# Binding the G domain of Obg with a small helical protein

A histidine marks this site on the OBG-type G domain of the GTPase Obg from Pseudothermotoga lettingae. It sits on a helix between hydrophobic residues and a pair of arginines, with loops and strands completing the surface.

Target sequence: ADAGLIGFPNVGKSSLISAMSNARPKIADYPFTTLVPNLGVVKIDENSEFVLADIPGLIERASEGAGLGNLFLRHIERCSVLVHVIDISGSEGRDFIKDYDVIVQELCKYNEQLSRKPQIIVANKIDLLEKDELEKRLETLEKHANQKIYPVSALLRINIDILKQKIFEIVG

Starting binder, 70 residues: SADLERIQALVEEIERTSDEAAWREASRRALGYDPEDEALSIDDRIFAQFIFIDLQELQLDFEAARAAAQ

Backbone model:
């Protein structure tokens, strides 16, 4: 995949793939017909596209099996950019600053060089916040991460085209 | 585990093939694990999810080749 999604469960990664993708591959002979693909093809225009994937295992890891670590690294190294999705609304009582730190720390535990891979930070679920509160939280996260934050709503498809373009600037 | 090693070897074989029919048969054998089966251990589910990602990428390659031939 050209771009890989990382982040906590329930921050909206699958909704974001669905909102961004024009096509998702299906394995026709796969015996589990309800399986939702982890990949999507994102088209920018007739001649520009990239592949976006939800990369499993970063938070969900229960053990340090050598094989699983190698699979994670192999898939992440194929990506030109990591798309770090944060639930800016803090739904379910989560602290979005702490969640950001946990993801960065877990990525470093796999391989310190992965912390240097380009990251785009996406603040999802902006539709759940009033304008003033959203602006305050975005400023806080931007200062903490020391880079631009891309506010979106995957559910309402707000700012999705801006995000597509930013990802393509890195992978294209 | 010996099961995981056999499945990983099958994925490597799939990655080398250009034959779509062989790929589909090998992928069916490799995906004997349901990536969403909650009865599986967390490690087995994560492994199955990586296999599923690999197979989805290969499907995209076959679709692109088919489209180019048209």

The binder's third helix supplies most of the starting interface. Its Phe50 and Ile53 rest against that histidine, target His75, while its Asp54 hydrogen-bonds to the histidine and forms salt bridges with target Arg74 and Arg78. All structures and outcomes here come from computation, not from laboratory measurement. Every edit is made in the binder, and each design is built from and compared with the best design so far.

Design 1. Aspartate 34 to glutamate alters a loop residue lying against target Phe32, and aspartate 43 to proline alters a third-helix residue touching target Leu68. Predicted affinity falls sharply, and the starting design stays. No reliable binding arrangement emerges; proline, which lacks a backbone amide hydrogen, may disturb the helix.

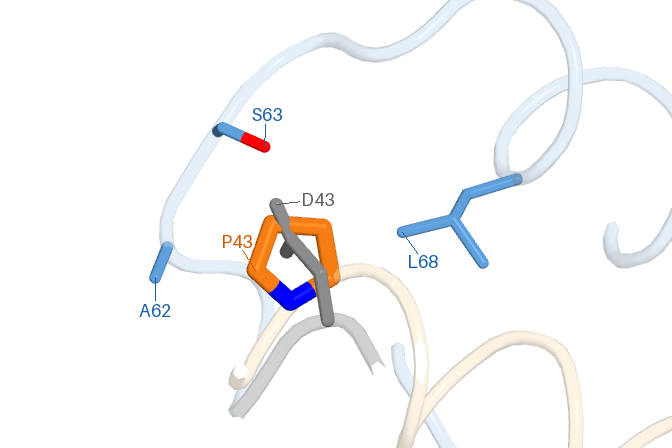
Aspartate 43 to proline, overlaid on the earlier pose, with the old side chain gray, the new one orange, and target Ala62, Ser63 and Leu68 blue. Throughout, dashed lines are the polar contacts of just the one model drawn; the text counts only contacts that most of the models share.

Design 2. Isoleucine 42 to tyrosine accompanies phenylalanine 50 to leucine, both in the third helix. Ile42 grazes target Glu60, whereas Phe50 nestles among target Ile55, Pro56, Leu71, Phe72 and His75. The pair is expected to reduce affinity greatly and is dropped. The binder's placement is uncertain, but leucine may underfill the ring's pocket.

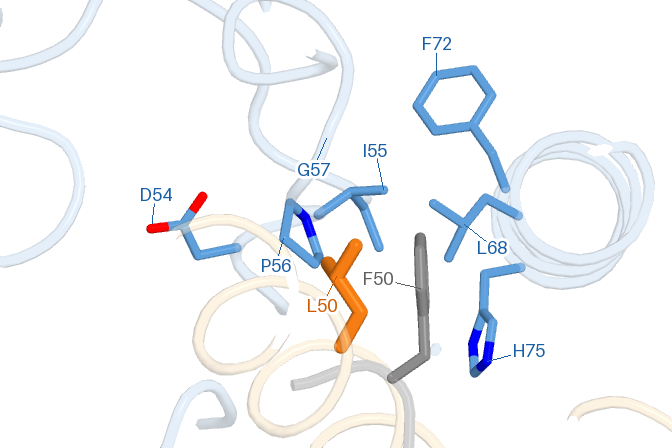
Phenylalanine 50 to leucine, overlaid on the earlier pose near target Pro56, Phe72 and His75.

Design 3. The second helix takes alanine 21 to arginine and tryptophan 23 to phenylalanine, and the third takes phenylalanine 52 to tyrosine. Ala21 has no steady partner, Trp23 brushes target Ile27, and Phe52 meets target Ile27, Tyr30, Leu35 and Pro37. This design is predicted to bind far better, and all three edits carry forward. Phe23 now rests on target Ala28, Arg21 still lacks a partner, and Tyr52 only skims target Ile27, Phe32 and Asn38. The smaller ring at 23 may suit the target loop, though the contacts do not explain so large a gain.

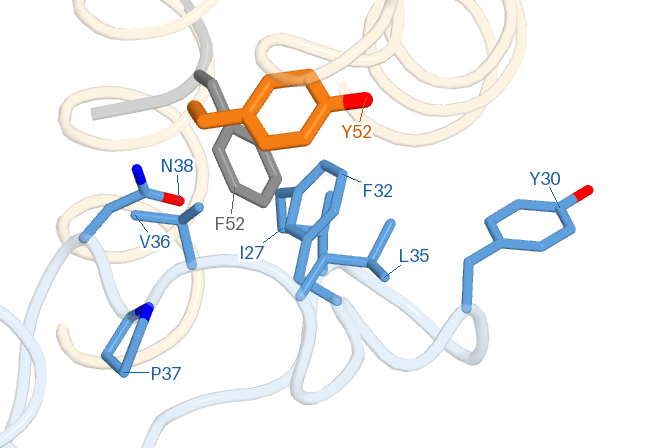
Phenylalanine 52 to tyrosine, with target Ile27, Tyr30, Phe32 and Asn38.

Design 4. Tyrosine 52 to valine replaces that lightly engaged ring, while leucine 55 to isoleucine reshapes a third-helix contact with target Ile27. The edits are predicted to impair binding and are not kept. Ile55 retains its partner, but Val52 grazes only target Asn38, suggesting that valine is too short to reach across the loop.

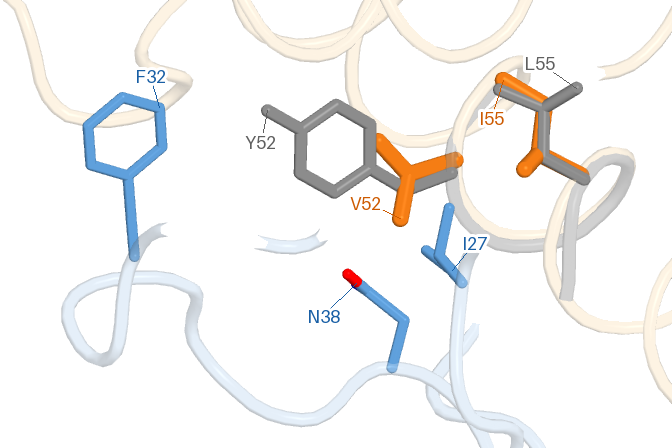
Tyrosine 52 to valine and leucine 55 to isoleucine, with target Ile27, Phe32 and Asn38.

Design 5. Tyrosine 52 to threonine and leucine 55 to tryptophan change the same neighbors of target Ile27, and glutamine 59 to glutamate changes a residue hydrogen-bonded to the backbone of target Ala28. Predicted affinity falls steeply, with no dependable pose. Tryptophan may crowd the loop, and glutamate cannot donate hydrogen bonds as glutamine does.

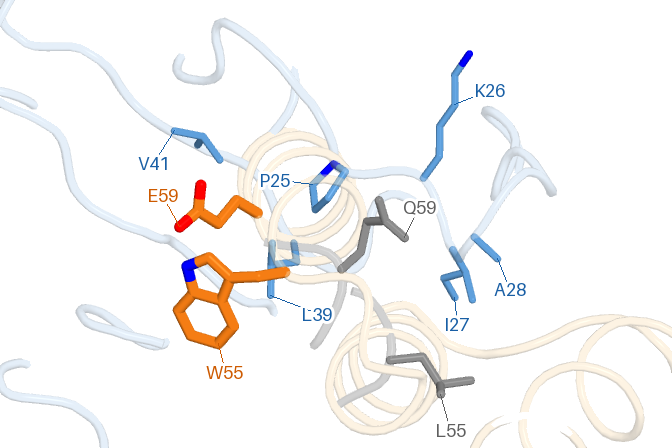
Leucine 55 to tryptophan and glutamine 59 to glutamate, overlaid on the earlier pose near target Lys26, Ile27 and Ala28.

Design 6. Isoleucine 46 to tyrosine comes with isoleucine 53 to valine. From the third helix, Ile46 touches target Pro56, Gly57 and Glu60, and Ile53 touches target Asn38 and His75. The design is predicted to bind much worse. Tyr46 loses target Pro56 and Val53 loses target Asn38, so a poorer fit at either position could be responsible.

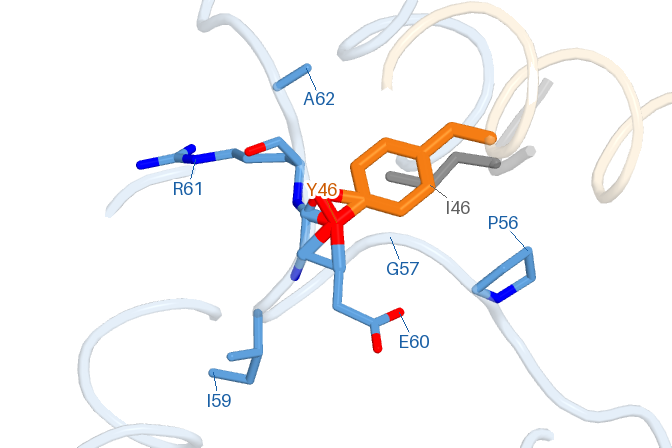
Isoleucine 46 to tyrosine, with target Pro56, Gly57 and Glu60.

Design 7. Glutamine 49 to tryptophan and leucine 55 to valine alter third-helix contacts with target Pro56 and Ile27, respectively. Together they are predicted to destabilize the complex severely. The binder cannot be placed with confidence; tryptophan may be too bulky, or valine too short.

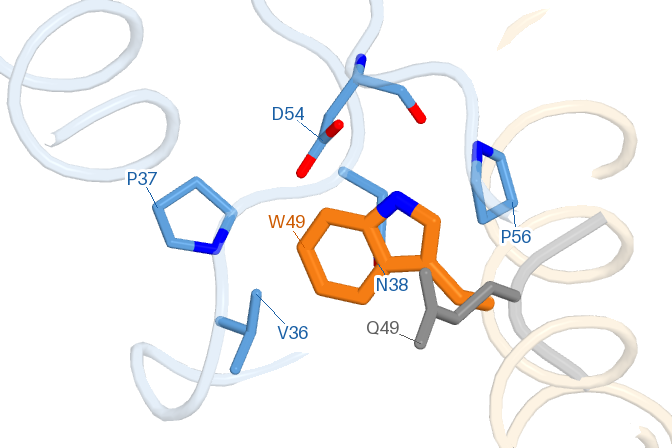
Glutamine 49 to tryptophan, overlaid on the earlier pose near target Asn38 and Pro56.

Design 8. Leucine 31 to isoleucine changes a second-helix residue lying on target Tyr30 and Phe32. Isoleucine 46 to threonine and isoleucine 53 to phenylalanine change neighbors of target Pro56 and His75, respectively. A large fall in predicted affinity follows, and the new contacts are unresolved. Lost hydrophobic surface at 46 or crowding at 53 is plausible.

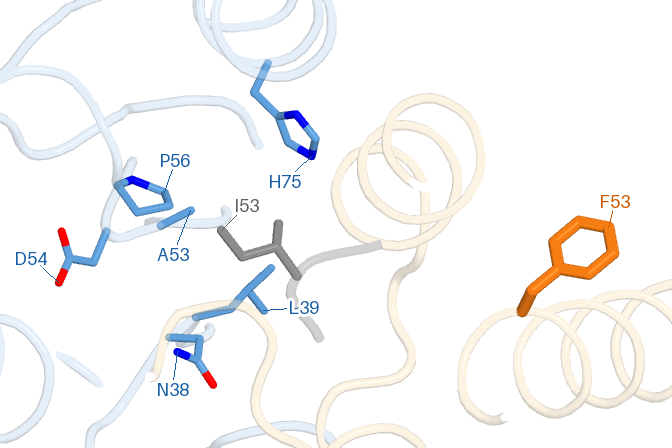
Isoleucine 53 to phenylalanine, overlaid on the earlier pose near target Asn38, Leu39 and His75.

Design 9. Glutamine 8 to leucine alters a first-helix contact with target Leu71, and aspartate 54 to glutamine neutralizes the partner of target Arg74, His75 and Arg78. These edits are expected to reduce affinity markedly. No trustworthy pose results, but a neutral amide cannot form aspartate's salt bridges, a likely cost.

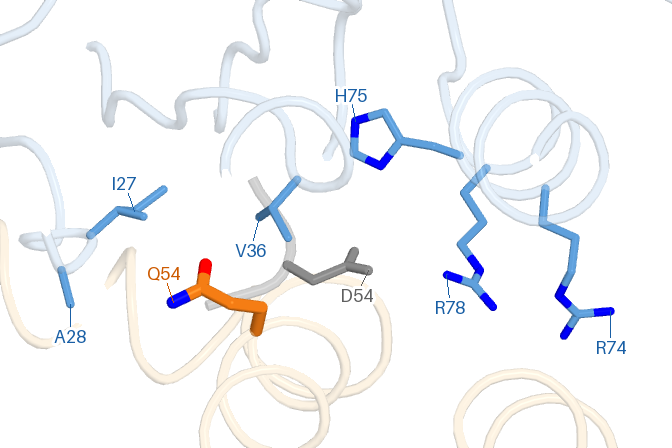
Aspartate 54 to glutamine, with target Arg74, His75 and Arg78.

Design 10. The edits are leucine 31 to valine, beside target Tyr30 and Phe32; glutamine 49 to isoleucine, beside target Pro56; and glutamate 57 to aspartate. Glu57, in the third helix, pairs with target Arg78, touches target Leu39 and hydrogen-bonds to the backbone of target Ala1. The design is predicted to bind far worse. Asp57 loses the salt bridge and hydrogen bond, Val31 loses target Tyr30, and Ile49 adds target Asn38. The shorter side chains at 31 and 57 probably lack the necessary reach.

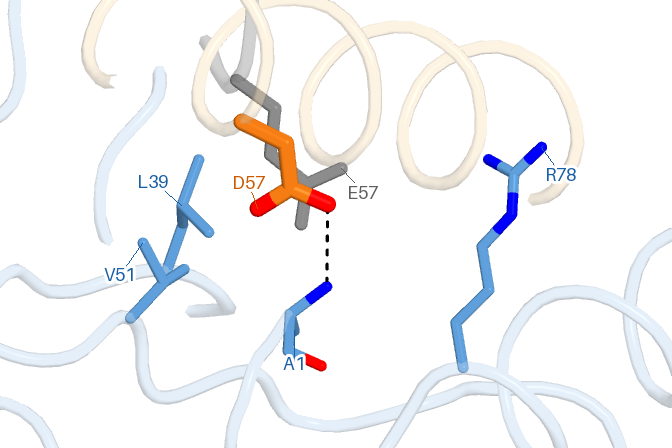
Glutamate 57 to aspartate, with target Ala1, Leu39, Val51 and Arg78.

Design 11. Aspartate 43 to tryptophan, phenylalanine 50 to tryptophan and glutamate 57 to glycine replace partners of target Leu68, His75 and Arg78, respectively. They are predicted to impair binding severely, leaving the pose undetermined. The larger rings may not fit, and glycine both removes a charge and tends to loosen helices.

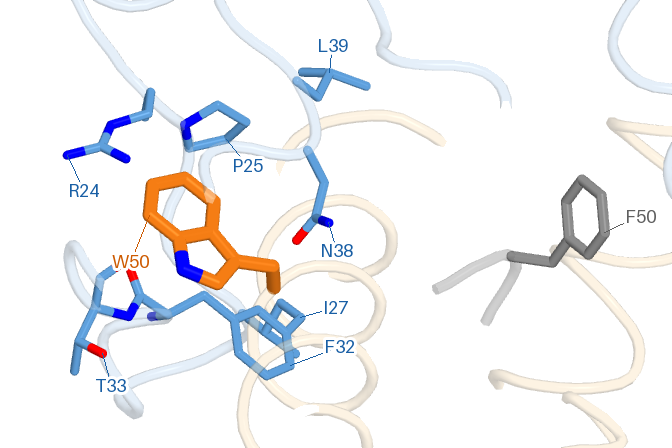
Phenylalanine 50 to tryptophan, overlaid on the earlier pose, with target Ile27, Phe32 and Asn38.

Design 12. Serine 27 to leucine, glutamate 36 to tryptophan and glutamate 57 to leucine make three polar positions hydrophobic. Ser27, in the second helix, skims target Ile27, Ala28 and Tyr30; loop residue Glu36 brushes target Val36; and Glu57 pairs with target Arg78. Predicted affinity falls heavily. Without a credible pose, the missing acid at 57 is only one possible cause.

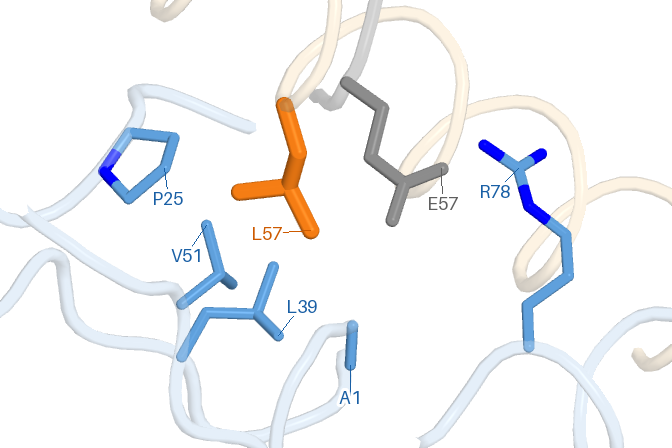
Glutamate 57 to leucine, with target Ala1, Leu39 and Arg78.

Design 13. Phenylalanine 47 to tryptophan enlarges a third-helix contact with target Leu68 and Leu71. It comes with phenylalanine 50 to arginine, by target His75, and glutamate 57 to aspartate, by target Arg78. The combination is predicted to destabilize the complex greatly. Its geometry is unreliable, but arginine would bring positive charge into a largely hydrophobic pocket near the target's own arginines.

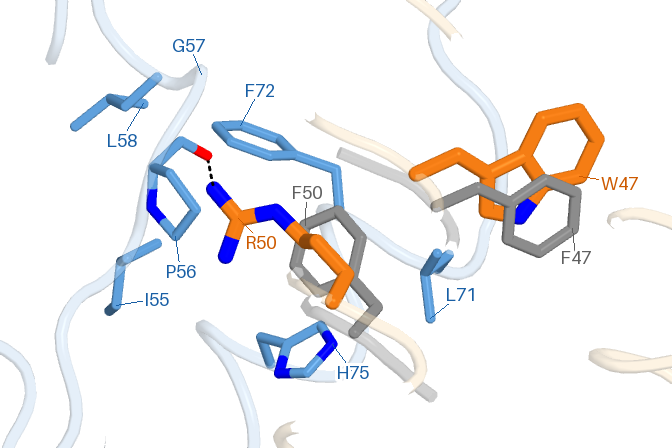
Phenylalanine 50 to arginine and phenylalanine 47 to tryptophan, with target Leu71, Phe72 and His75.

Design 14. Isoleucine 46 to phenylalanine puts a ring at the contact with target Pro56, Gly57 and Glu60, and glutamine 59 to phenylalanine replaces the hydrogen-bond partner of target Ala28. The design is predicted to bind much worse and finds no convincing pose. A ring may fit poorly at 46 and cannot supply the bond at 59.

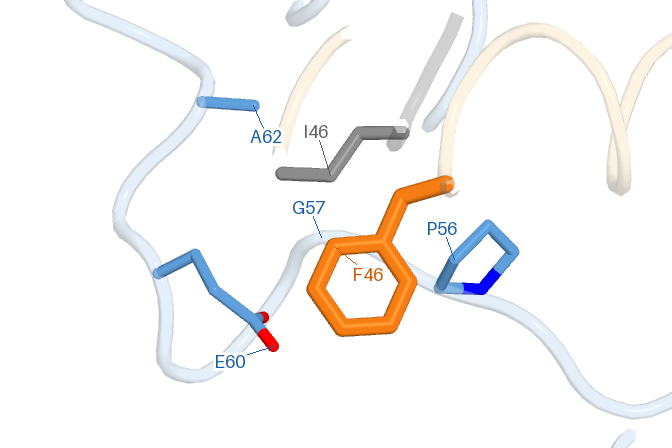
Isoleucine 46 to phenylalanine, overlaid on the earlier pose near target Pro56, Gly57 and Glu60.

Design 15. Phenylalanine 23 to tyrosine adds a hydroxyl to the ring on target Ala28, and phenylalanine 47 to leucine trims the residue against target Leu68 and Leu71. Predicted affinity rises over design 3, making this the best design so far. Tyr23 keeps its packing and hydrogen-bonds to the backbone of target Ala28. Leu47 retains only target Leu68, while binder Asp43 gains hydrogen bonds to target Ser63. The new bonds may account for the gain, though neither edit can be credited alone.

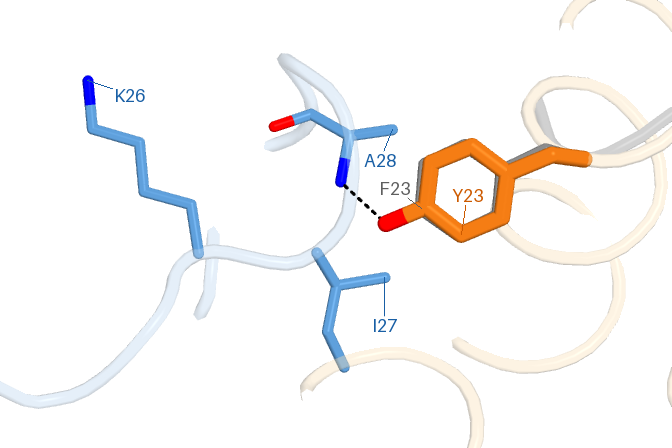
Phenylalanine 23 to tyrosine, with target Lys26, Ile27 and Ala28.

Design 16. Serine 27 to alanine changes a residue now resting on target Tyr30, and phenylalanine 50 to histidine changes the ring among target Pro56, Leu71, Phe72 and His75. The edits are expected to reduce affinity sharply and are discarded. Ala27 loses target Tyr30, as does binder Arg28. His50 keeps the ring's neighbors and adds hydrogen bonds to target His75 and the backbone of target Pro56, but these may not repay the cost of burying a polar group.

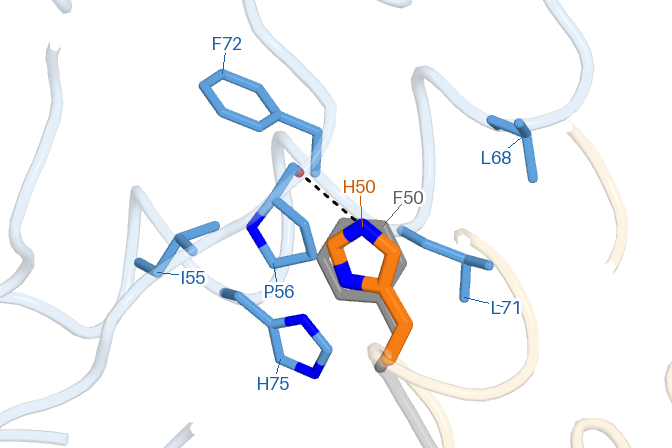
Phenylalanine 50 to histidine, with target Pro56, Leu71, Phe72 and His75.

Design 17. Isoleucine 46 to leucine reshapes a contact with target Pro56, Gly57, Glu60 and Leu68. Isoleucine 53 to alanine and leucine 55 to alanine shorten the partners of target Leu39 and Ile27. Predicted affinity falls far below that of design 15. No pose is well supported; the alanines probably give up too much hydrophobic packing.

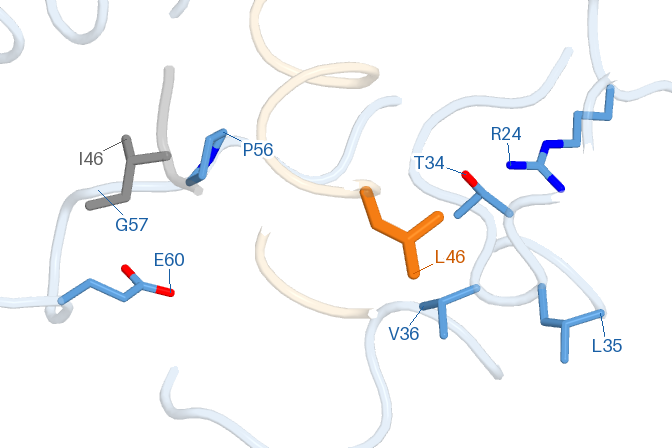
Isoleucine 46 to leucine, overlaid on the earlier pose, with target Pro56, Gly57 and Glu60.

Design 15 is the best overall and is predicted to bind far better than the start, from which it differs by Arg21, Tyr23, Leu47 and Tyr52.

Final sequence: SADLERIQALVEEIERTSDERAYREASRRALGYDPEDEALSIDDRILAQFIYIDLQELQLDFEAARAAAQ

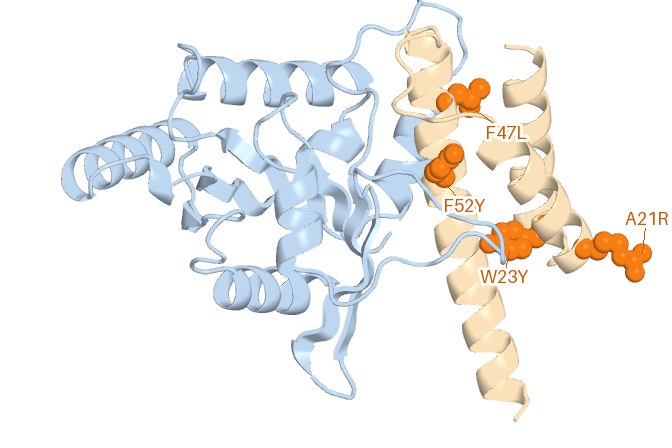
The final complex, with the target pale blue, the binder pale orange and side chains that differ from the start as orange spheres.

The predictions favor a binder whose third helix presents a closely fitted hydrophobic surface: Phe50 in the pocket beside target His75, Ile46 against target Pro56, and aliphatic Leu47, Ile53 and Leu55 against target Leu68, Leu39 and Ile27. They also favor acids near the target's arginines, with Asp54 engaging target His75 and Arg78 and the longer Glu57 reaching target Ala1. Along the target loop from Ile27 to Phe32, the preferred binder residues are Leu31 and Tyr52 for packing, and Tyr23 and Gln59 for hydrogen bonds to the backbone.

Because every design combines edits, these preferences are inferences. Within that limit, the predictions argue against removing or shortening those acids, making position 50 polar or changing its size, placing rings at 46 or 49, and shrinking the side chains at 52, 53 and 55.